The target is a bacterial protein containing a lysozyme inhibitor LprI-like N-terminal domain. Its binding site combines a helical surface with an exposed β-strand, which pairs with the first strand of an 87-residue minibinder.

Target sequence: MKTCLSLILLALSTSALANSACDKPKNDFDGLYCLNKVYSQADKDLNESYGELAKMLDANGRKQLKSSQLEWIRQRNADCSYSDSRGFFVNLDCATRTTIDRLQFINDRKRECKSAGCMNSKLQ

Starting binder: GKQAVVQITLESLDEDDDIEDEAFEISEEVWNLDSSGKGEELALEYNIKPRAEKDEDGEEVIEYTLNIKLDGRRIKVTMKVLVEDVQ

Modelled complex:
Amino acid sequence: MKTCLSLILLALSTSALANSACDKPKNDFDGLYCLNKVYSQADKDLNESYGELAKMLDANGRKQLKSSQLEWIRQRNADCSYSDSRGFFVNLDCATRTTIDRLQFINDRKRECKSAGCMNSKLQ
Amino acid sequence: GKQAVVQITLESLDEDDDIEDEAFEISEEVWNLDSSGKGEELALEYNIKPRAEKDEDGEEVIEYTLNIKLDGRRIKVTMKVLVEDVQ
């Protein structure tokens, strides 16, 4: 279900702006659909950006990046998910906010790699 | 207040495979699939079709299904986007 959102959405990429785009839906279904599309695009963008950063890093940096990403996943699940007899649940707004914040973190590290050079100590 | 949530439920596609005791751990692992390089461990083709429908309670939902293979088990995963009242 992950659709490609335009580069314009990425250029405007703040959690507040993305949530504002979905603040005035025509009906409840359009609201859910919009939020789901924002999450799906943020998740896809994060995975792509993570892969790009990994290609810029040395072996030690890739190990640190992977460790940091796994810890971020644990924290996201701790903050955004719960379960009961009906199944496992993830709060979509929570997951979207944390995913966009993580994407910004990864993009910042990529910018550093392209300018002053990668600093493995900042990957945590 | 009302918040959008993703509900994950599981069904084993293998005969005689009861996954209920492991459903929480499997569901969490499935959710983690999309957030890291762990997708290789689930080695399945994803066939995701978003659709709008109403559930048995009349609530509007968006539903996705995918088939995964986890530890040799074939599992159908259903993800629903729906509205919950959360405190």
């Amino acid at each position: 279900m992950k659709t490609c959102l335009s580069l314009i959405l990425l250029a405007l990429s703040t959690s507040a702006l993305a949530n504002s785009a979905c603040d005035k839906p025509k009906n409840d279904f359009d609201g859910l659909y919009c939020l789901n599309k924002v999450y799906s695009q943020a998740d896809k963008d994060l995975n792509e950006s993570y892969g790009e950063l990994a290609k810029m890093l040395d072996a030690n940096g890739r190990k640190q990046l992977k460790s940091s990403q796994l810890e971020w996943i644990r924290q996201r699940n701790a903050d955004c998910s719960y379960s009961d007899s009906r199944g496992f649940f993830v709060n979509l707004d929570c997951a979207t906010r944390t995913t966009i914040d993580r994407l910004q973190f990864i993009n910042d590290r990529k910018r550093e790699c392209k300018s002053a050079g990668c600093m493995n100590s900042k990957l945590q | 207040g009302k918040q959008a949530v993703v509900q994950i439920t599981l069904e084993s596609l293998d005969e005689d495979d009861d996954i209920e005791d492991e459903a929480f751990e499997i569901s969490e692992e499935v959710w983690n699939l999309d957030s890291s390089g762990k997708g290789e461990e689930l080695a399945l083709e994803y066939n995701i079709k978003p659709r709008a429908e109403k559930d048995e309670d009349g609530e509007e939902v968006i539903e996705y299904t995918l088939n995964i293979k986890l530890d040799g088990r074939r599992i159908k995963v259903t993800m629903k986007v729906l509205v919950e009242d959360v405190q």

All structures and binding outcomes here are predicted, not measured. Each variant is made from, and compared with, the best design so far, called the parent. Mutations are always in the binder.

## Variant 1

I62A shortens a side chain resting on target Phe29, Leu32 and Tyr33, and E84A removes the partner of target Arg86 in a salt bridge. There is reason to expect much weaker binding. No reliable complex emerges, perhaps because hydrophobic packing and charge pairing are lost together.

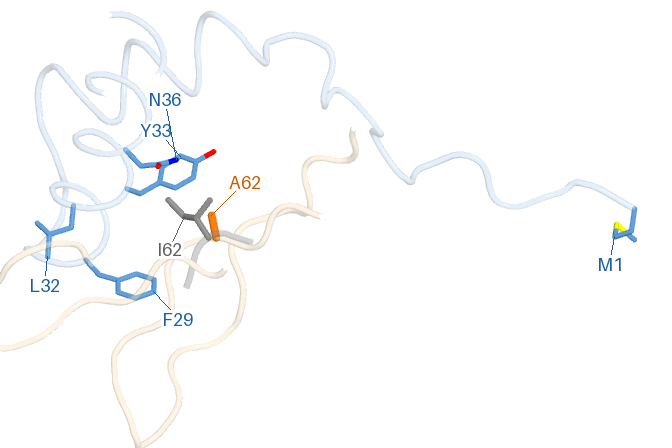
I62A near target Phe29, Leu32 and Tyr33, with the old side chain gray, the new one orange and target residues blue. These views use one predicted model apiece and draw its polar contacts as dashes; the text counts only contacts that most of the models share.

## Variant 2

Q3N shortens a hydrogen-bond partner of target Asn91, S27P alters a contact with target Phe88, and E60I and I62L change two neighbors of target Phe29. The predicted complex is far less tight than the parent's. Its geometry is uncertain; proline may disturb the first helix, but its effect is not isolated.

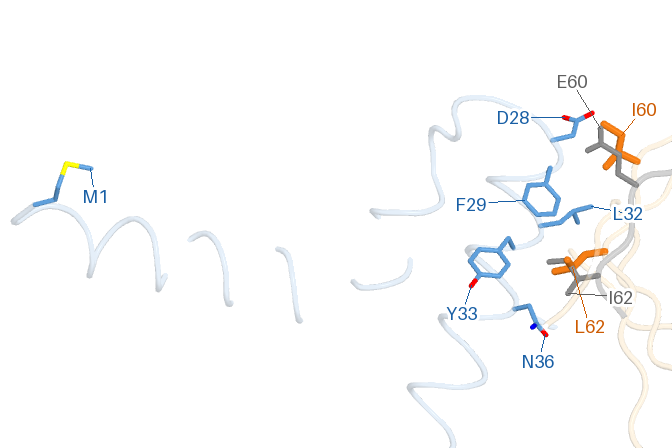
I62L and E60I near target Phe29, Leu32 and Tyr33.

## Variant 3

W31F shrinks the ring lying against target Tyr39 and Val90, while Y64F removes a hydroxyl that hydrogen-bonds to target Asn36. With both in place, the binder is expected to bind much worse. It has no dependable placement, suggesting that aromatic character alone is insufficient at one or both positions.

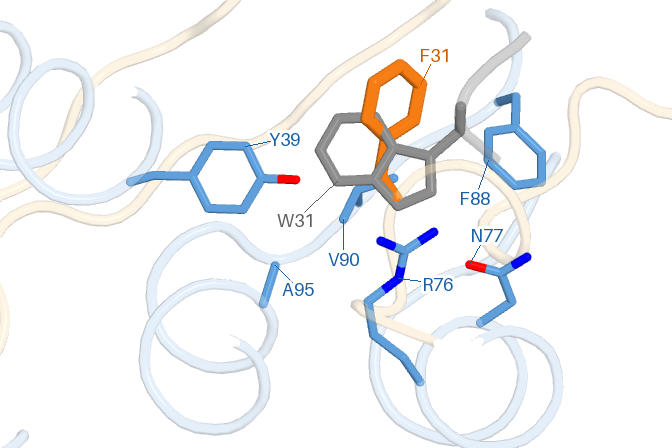
W31F overlaid on the parent's pose, near target Tyr39 and Val90.

## Variant 4

A4I enlarges a residue whose backbone pairs with target Leu92, and V5S replaces a valine touching target Val90 and Asn91. These mutations are predicted to weaken binding greatly. The arrangement is unresolved, but isoleucine may crowd the strand pairing, and serine offers less nonpolar surface.

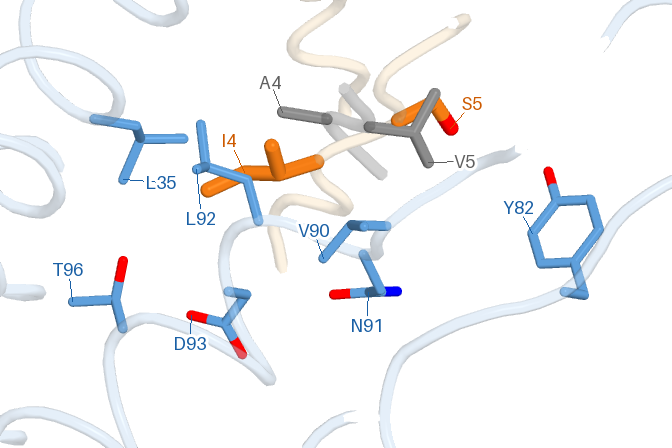
A4I and V5S overlaid on the parent's pose, near target Val90, Asn91 and Leu92.

## Variant 5

Q7I replaces a glutamine that touches target Phe89 and hydrogen-bonds to the target Arg86 backbone; W31Y changes the ring beside target Tyr39 and Val90. The modelled complex is much weaker than the parent's and poorly defined. Together with variant 3, this hints that tryptophan's larger ring matters.

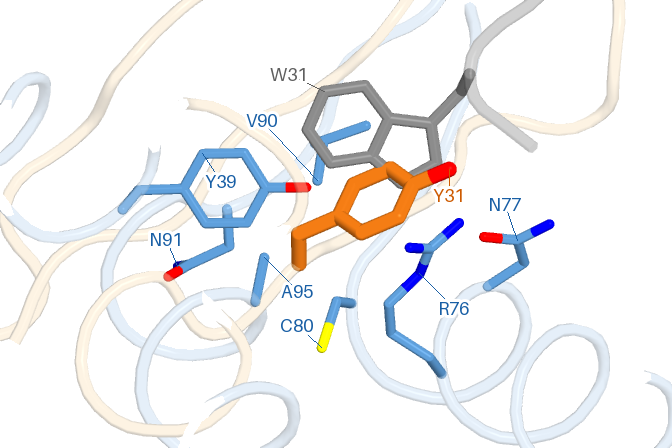
W31Y overlaid on the parent's pose, near target Tyr39 and Val90.

## Variant 6

I62Q makes the contact with target Phe29, Leu32 and Tyr33 polar, and E84F removes the charge facing target Arg86. The binder is expected to bind far worse. No clear binding mode appears; burying an amide and losing a salt bridge could both contribute.

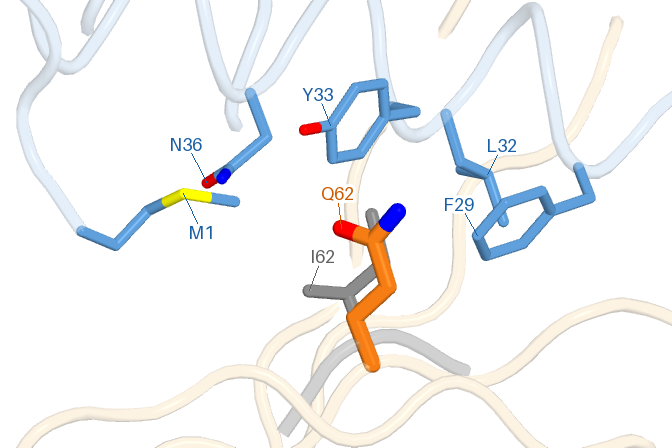
I62Q overlaid on the parent's pose, near target Phe29, Leu32 and Tyr33.

## Variant 7

I8L alters a residue that meets target Phe88 through backbone pairing and packing, while E84W replaces the partner of target Arg86. There is reason to expect much weaker binding. The complex is again uncertain. All three variants lacking binder Glu84 fare badly, suggesting a role for its charge, although each carries a second mutation.

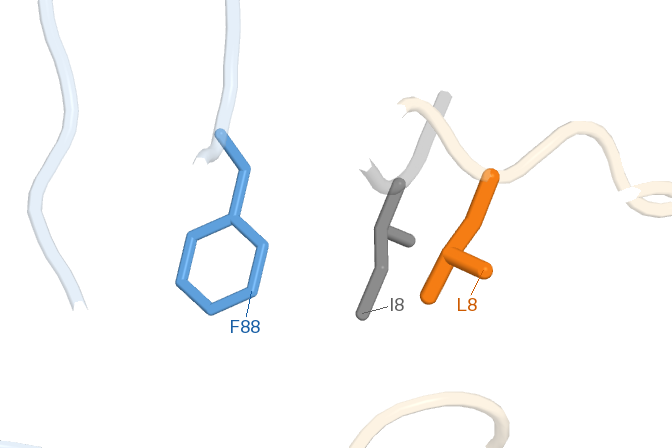
I8L beside target Phe88.

## Variant 8

S27R enlarges a serine against target Phe88, and S35P replaces one hydrogen-bonded to target Arg76. The predicted complex is less tight than the parent's. Without a trustworthy structure, crowding by arginine and helix distortion by proline remain only possibilities.

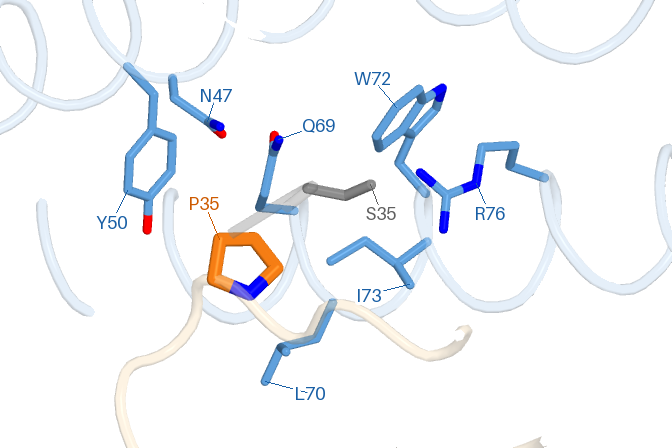
S35P overlaid on the parent's pose, near target Asn47 and Arg76.

## Variant 9

V6M changes a residue paired with target Val90, and T9S one grazing target Arg86 and Gly87. E28I alters contacts with target Asn77 and Phe88, while N32Y replaces a hydrogen-bond partner of target Arg76 and Asn77. With these in place, predicted binding is far worse. The binder finds no settled position, possibly because its helix loses polar groups suited to this surface.

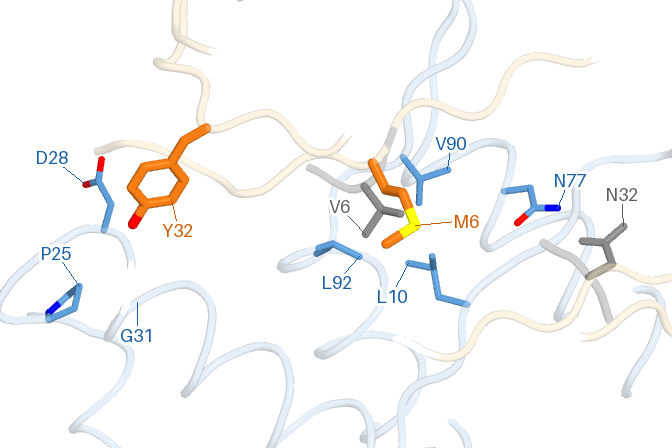
V6M and N32Y, with target Asn77, Val90 and Leu92.

## Variant 10

Q3A removes the amide bonded to target Asn91, and V6Q replaces the valine paired with target Val90. Much weaker binding is expected, so the starting design remains the parent. No convincing complex forms; the missing hydrogen bond and the loss of strand-favoring valine may both loosen the pairing.

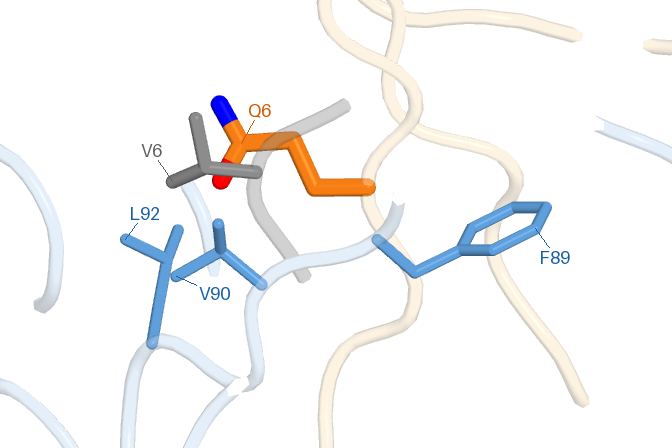
V6Q near target Phe89, Val90 and Leu92.

## Variant 11

V5F enlarges the residue on target Val90 and Asn91, and F24E replaces a ring against target Ser83 and Phe88. P50E and E53Y change second-strand residues with no persistent target contact. The predicted complex is far tighter, and this variant becomes the parent.

Binder Phe5 keeps valine's contacts and also reaches target Tyr82 and Phe89. Binder Glu50 packs against and hydrogen-bonds to target Tyr33. Binder Glu24 retains only the target Ser83 contact, Tyr53 brushes target Phe29, and Glu60 now meets target Asp28. Aromatic packing and the new hydrogen bond plausibly help, as may removing proline from a strand, but the credit cannot be divided.

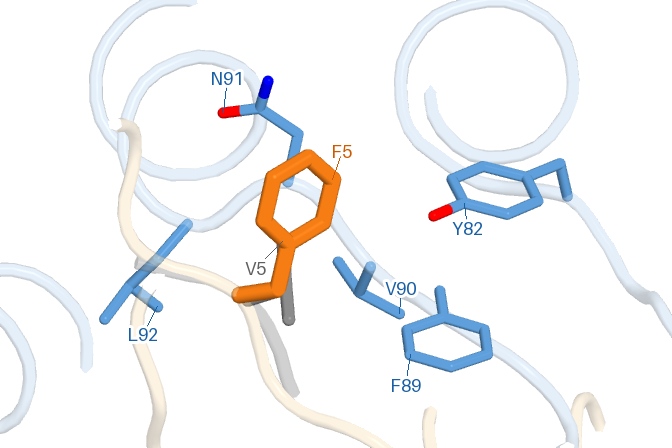
V5F among target Tyr82, Phe89, Val90 and Asn91.

## Variant 12

Q7M replaces the glutamine touching target Phe89 and bonded to the target Arg86 backbone. E60P replaces a glutamate that lies against target Asp28 and Phe29 and hydrogen-bonds to their backbone. With both in place, the binder is expected to bind better, and they are carried forward.

Binder Met7 lies along target Arg86 and Phe89, while binder Pro60 fits against target Asp28, Phe29 and Leu32. Both trade hydrogen bonds for nonpolar contact. Removing a negative charge beside target Asp28 may also relieve repulsion, although E60I did so too without rescuing variant 2.

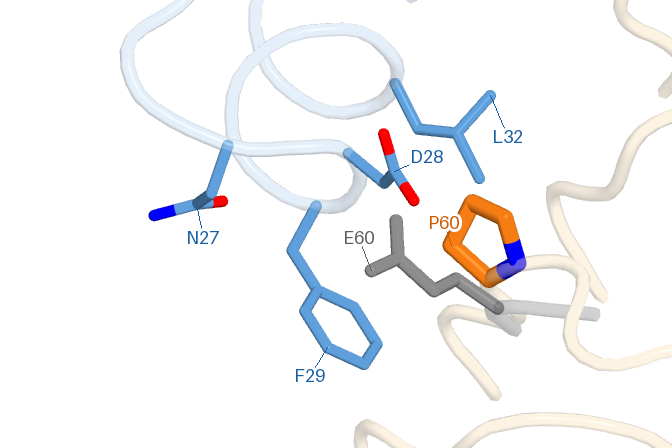
E60P beside target Asp28, Phe29 and Leu32.

## Variant 13

F5L removes the ring contacting target Tyr82, Phe89, Val90 and Asn91. D34F replaces a neighbor of target Ser6 and Leu7, S35L a hydrogen-bond partner of target Tyr39, and Y46P a loop residue without stable target contact. There is reason to expect weaker binding.

Binder Leu5 keeps only target Phe89 and Asn91, Phe34 merely grazes target Asp43, and Met7 leaves target Arg86. Binder Leu35 exchanges its side-chain hydrogen bond for packing with target Asp43, Trp72 and Arg76, apparently too little to offset the losses.

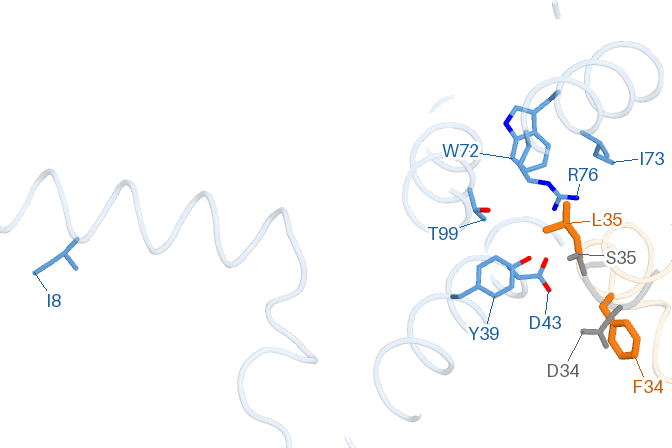
S35L and D34F near target Tyr39, Asp43, Trp72 and Arg76.

## Variant 14

V6L changes the residue meeting target Val90 and Leu92, and E28D shortens one against target Asn77 and Phe88. E40M and V61A alter glancing contacts with the target's N-terminal segment and its Phe29 and Leu32, respectively. The modelled complex is far less tight than the parent's.

Binder Leu6 and Ala61 preserve their contacts, while Met40 loses touch. Binder Asp28 still hydrogen-bonds to target Asn77 but no longer packs against it, as binder Trp31 now does. These small differences do not explain so large a decline.

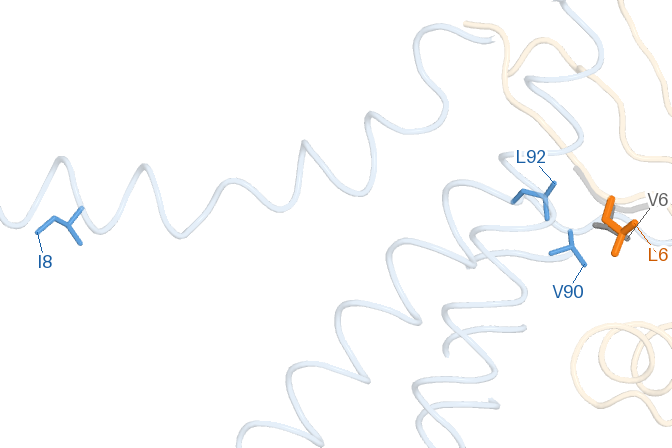
V6L near target Val90 and Leu92.

## Variant 15

F5L removes the ring beside target Tyr82 and Phe89, and M7Q restores glutamine beside target Arg86. K54E reverses a charge paired with target Asp28, and R74K changes a residue without regular target contact. The binder is predicted to bind worse.

Binder Leu5 touches only target Asn91, and Gln7 regains its bond to the target backbone. Binder Glu54 stays against target Phe29 but loses the salt bridge. Reduced packing and charge reversal probably outweigh the contacts gained elsewhere.

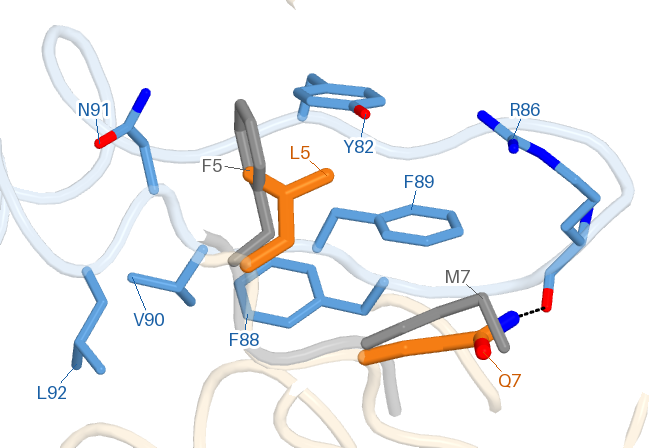
F5L and M7Q near target Tyr82, Arg86, Phe89 and Asn91.

## Variant 16

F5L and D34F again alter the contacts around target Tyr82 and Leu7, respectively. E40K reverses a charge skimming the target's N-terminal segment, and K54D replaces the partner of target Asp28. These mutations are expected to weaken binding.

Binder Leu5 loses target Tyr82 and Val90, Phe34 leaves target Ser6 and Leu7, and binder Lys40 and Asp54 make no lasting contact. Binder Tyr64 gains a hydrogen bond to target Asn36, but Glu50 loses packing with target Tyr33. The missing ring and salt bridge are again likely contributors, though neither is tested alone.

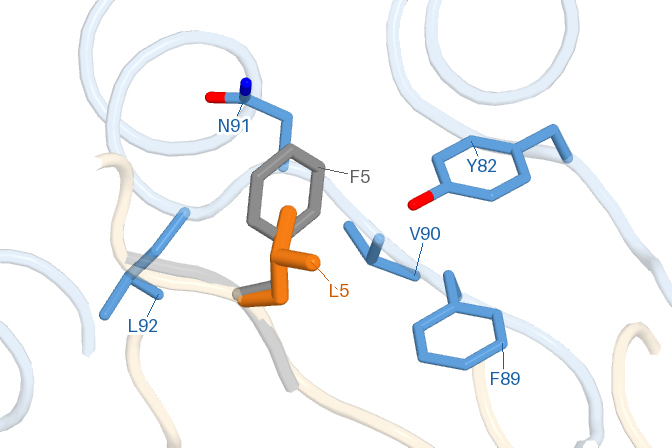
F5L near target Tyr82, Phe89 and Val90.

## What the target wants

The best design is variant 12, which carries V5F, Q7M, F24E, P50E, E53Y and E60P. It has a confidently modelled interface and is predicted to bind far better than the start.

Final binder: GKQAFVMITLESLDEDDDIEDEAEEISEEVWNLDSSGKGEELALEYNIKERAYKDEDGEPVIEYTLNIKLDGRRIKVTMKVLVEDVQ

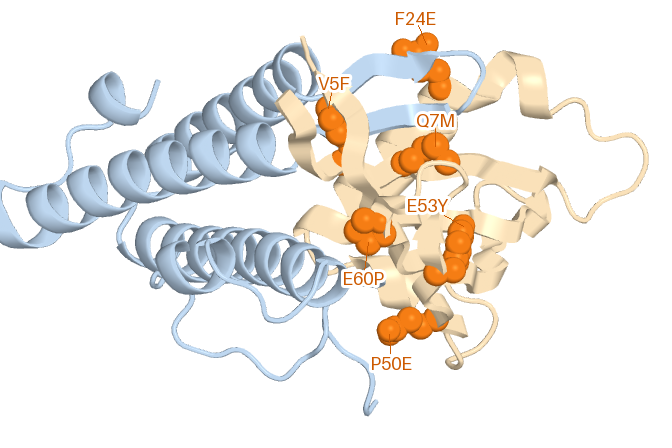
The final complex, with the target pale blue, the binder pale orange and side chains differing from the start as orange spheres.

The predictions favor a binder strand whose residues 4, 6 and 8 pair with target Leu92, Val90 and Phe88. Between them, an aromatic ring at position 5 reaches target Tyr82 and Phe89, and a flexible nonpolar chain at 7 covers target Arg86 and Phe89. On the binder helix, they favor Trp31 against target Tyr39, Phe88 and Val90, with hydrogen-bonding side chains at 28, 32, 34 and 35.

The target's Phe29, Leu32 and Tyr33 patch appears to suit nonpolar binder residues at 60 and 62, with a hydrogen-bond acceptor at 50. Binder Lys54 and Glu84 complement target Asp28 and Arg86. Because every variant combines mutations, these preferences are inferences. On that basis, the predictions argue against shrinking the rings at 5 and 31, making position 62 small or polar, breaking either salt bridge, and placing proline in the interface helix.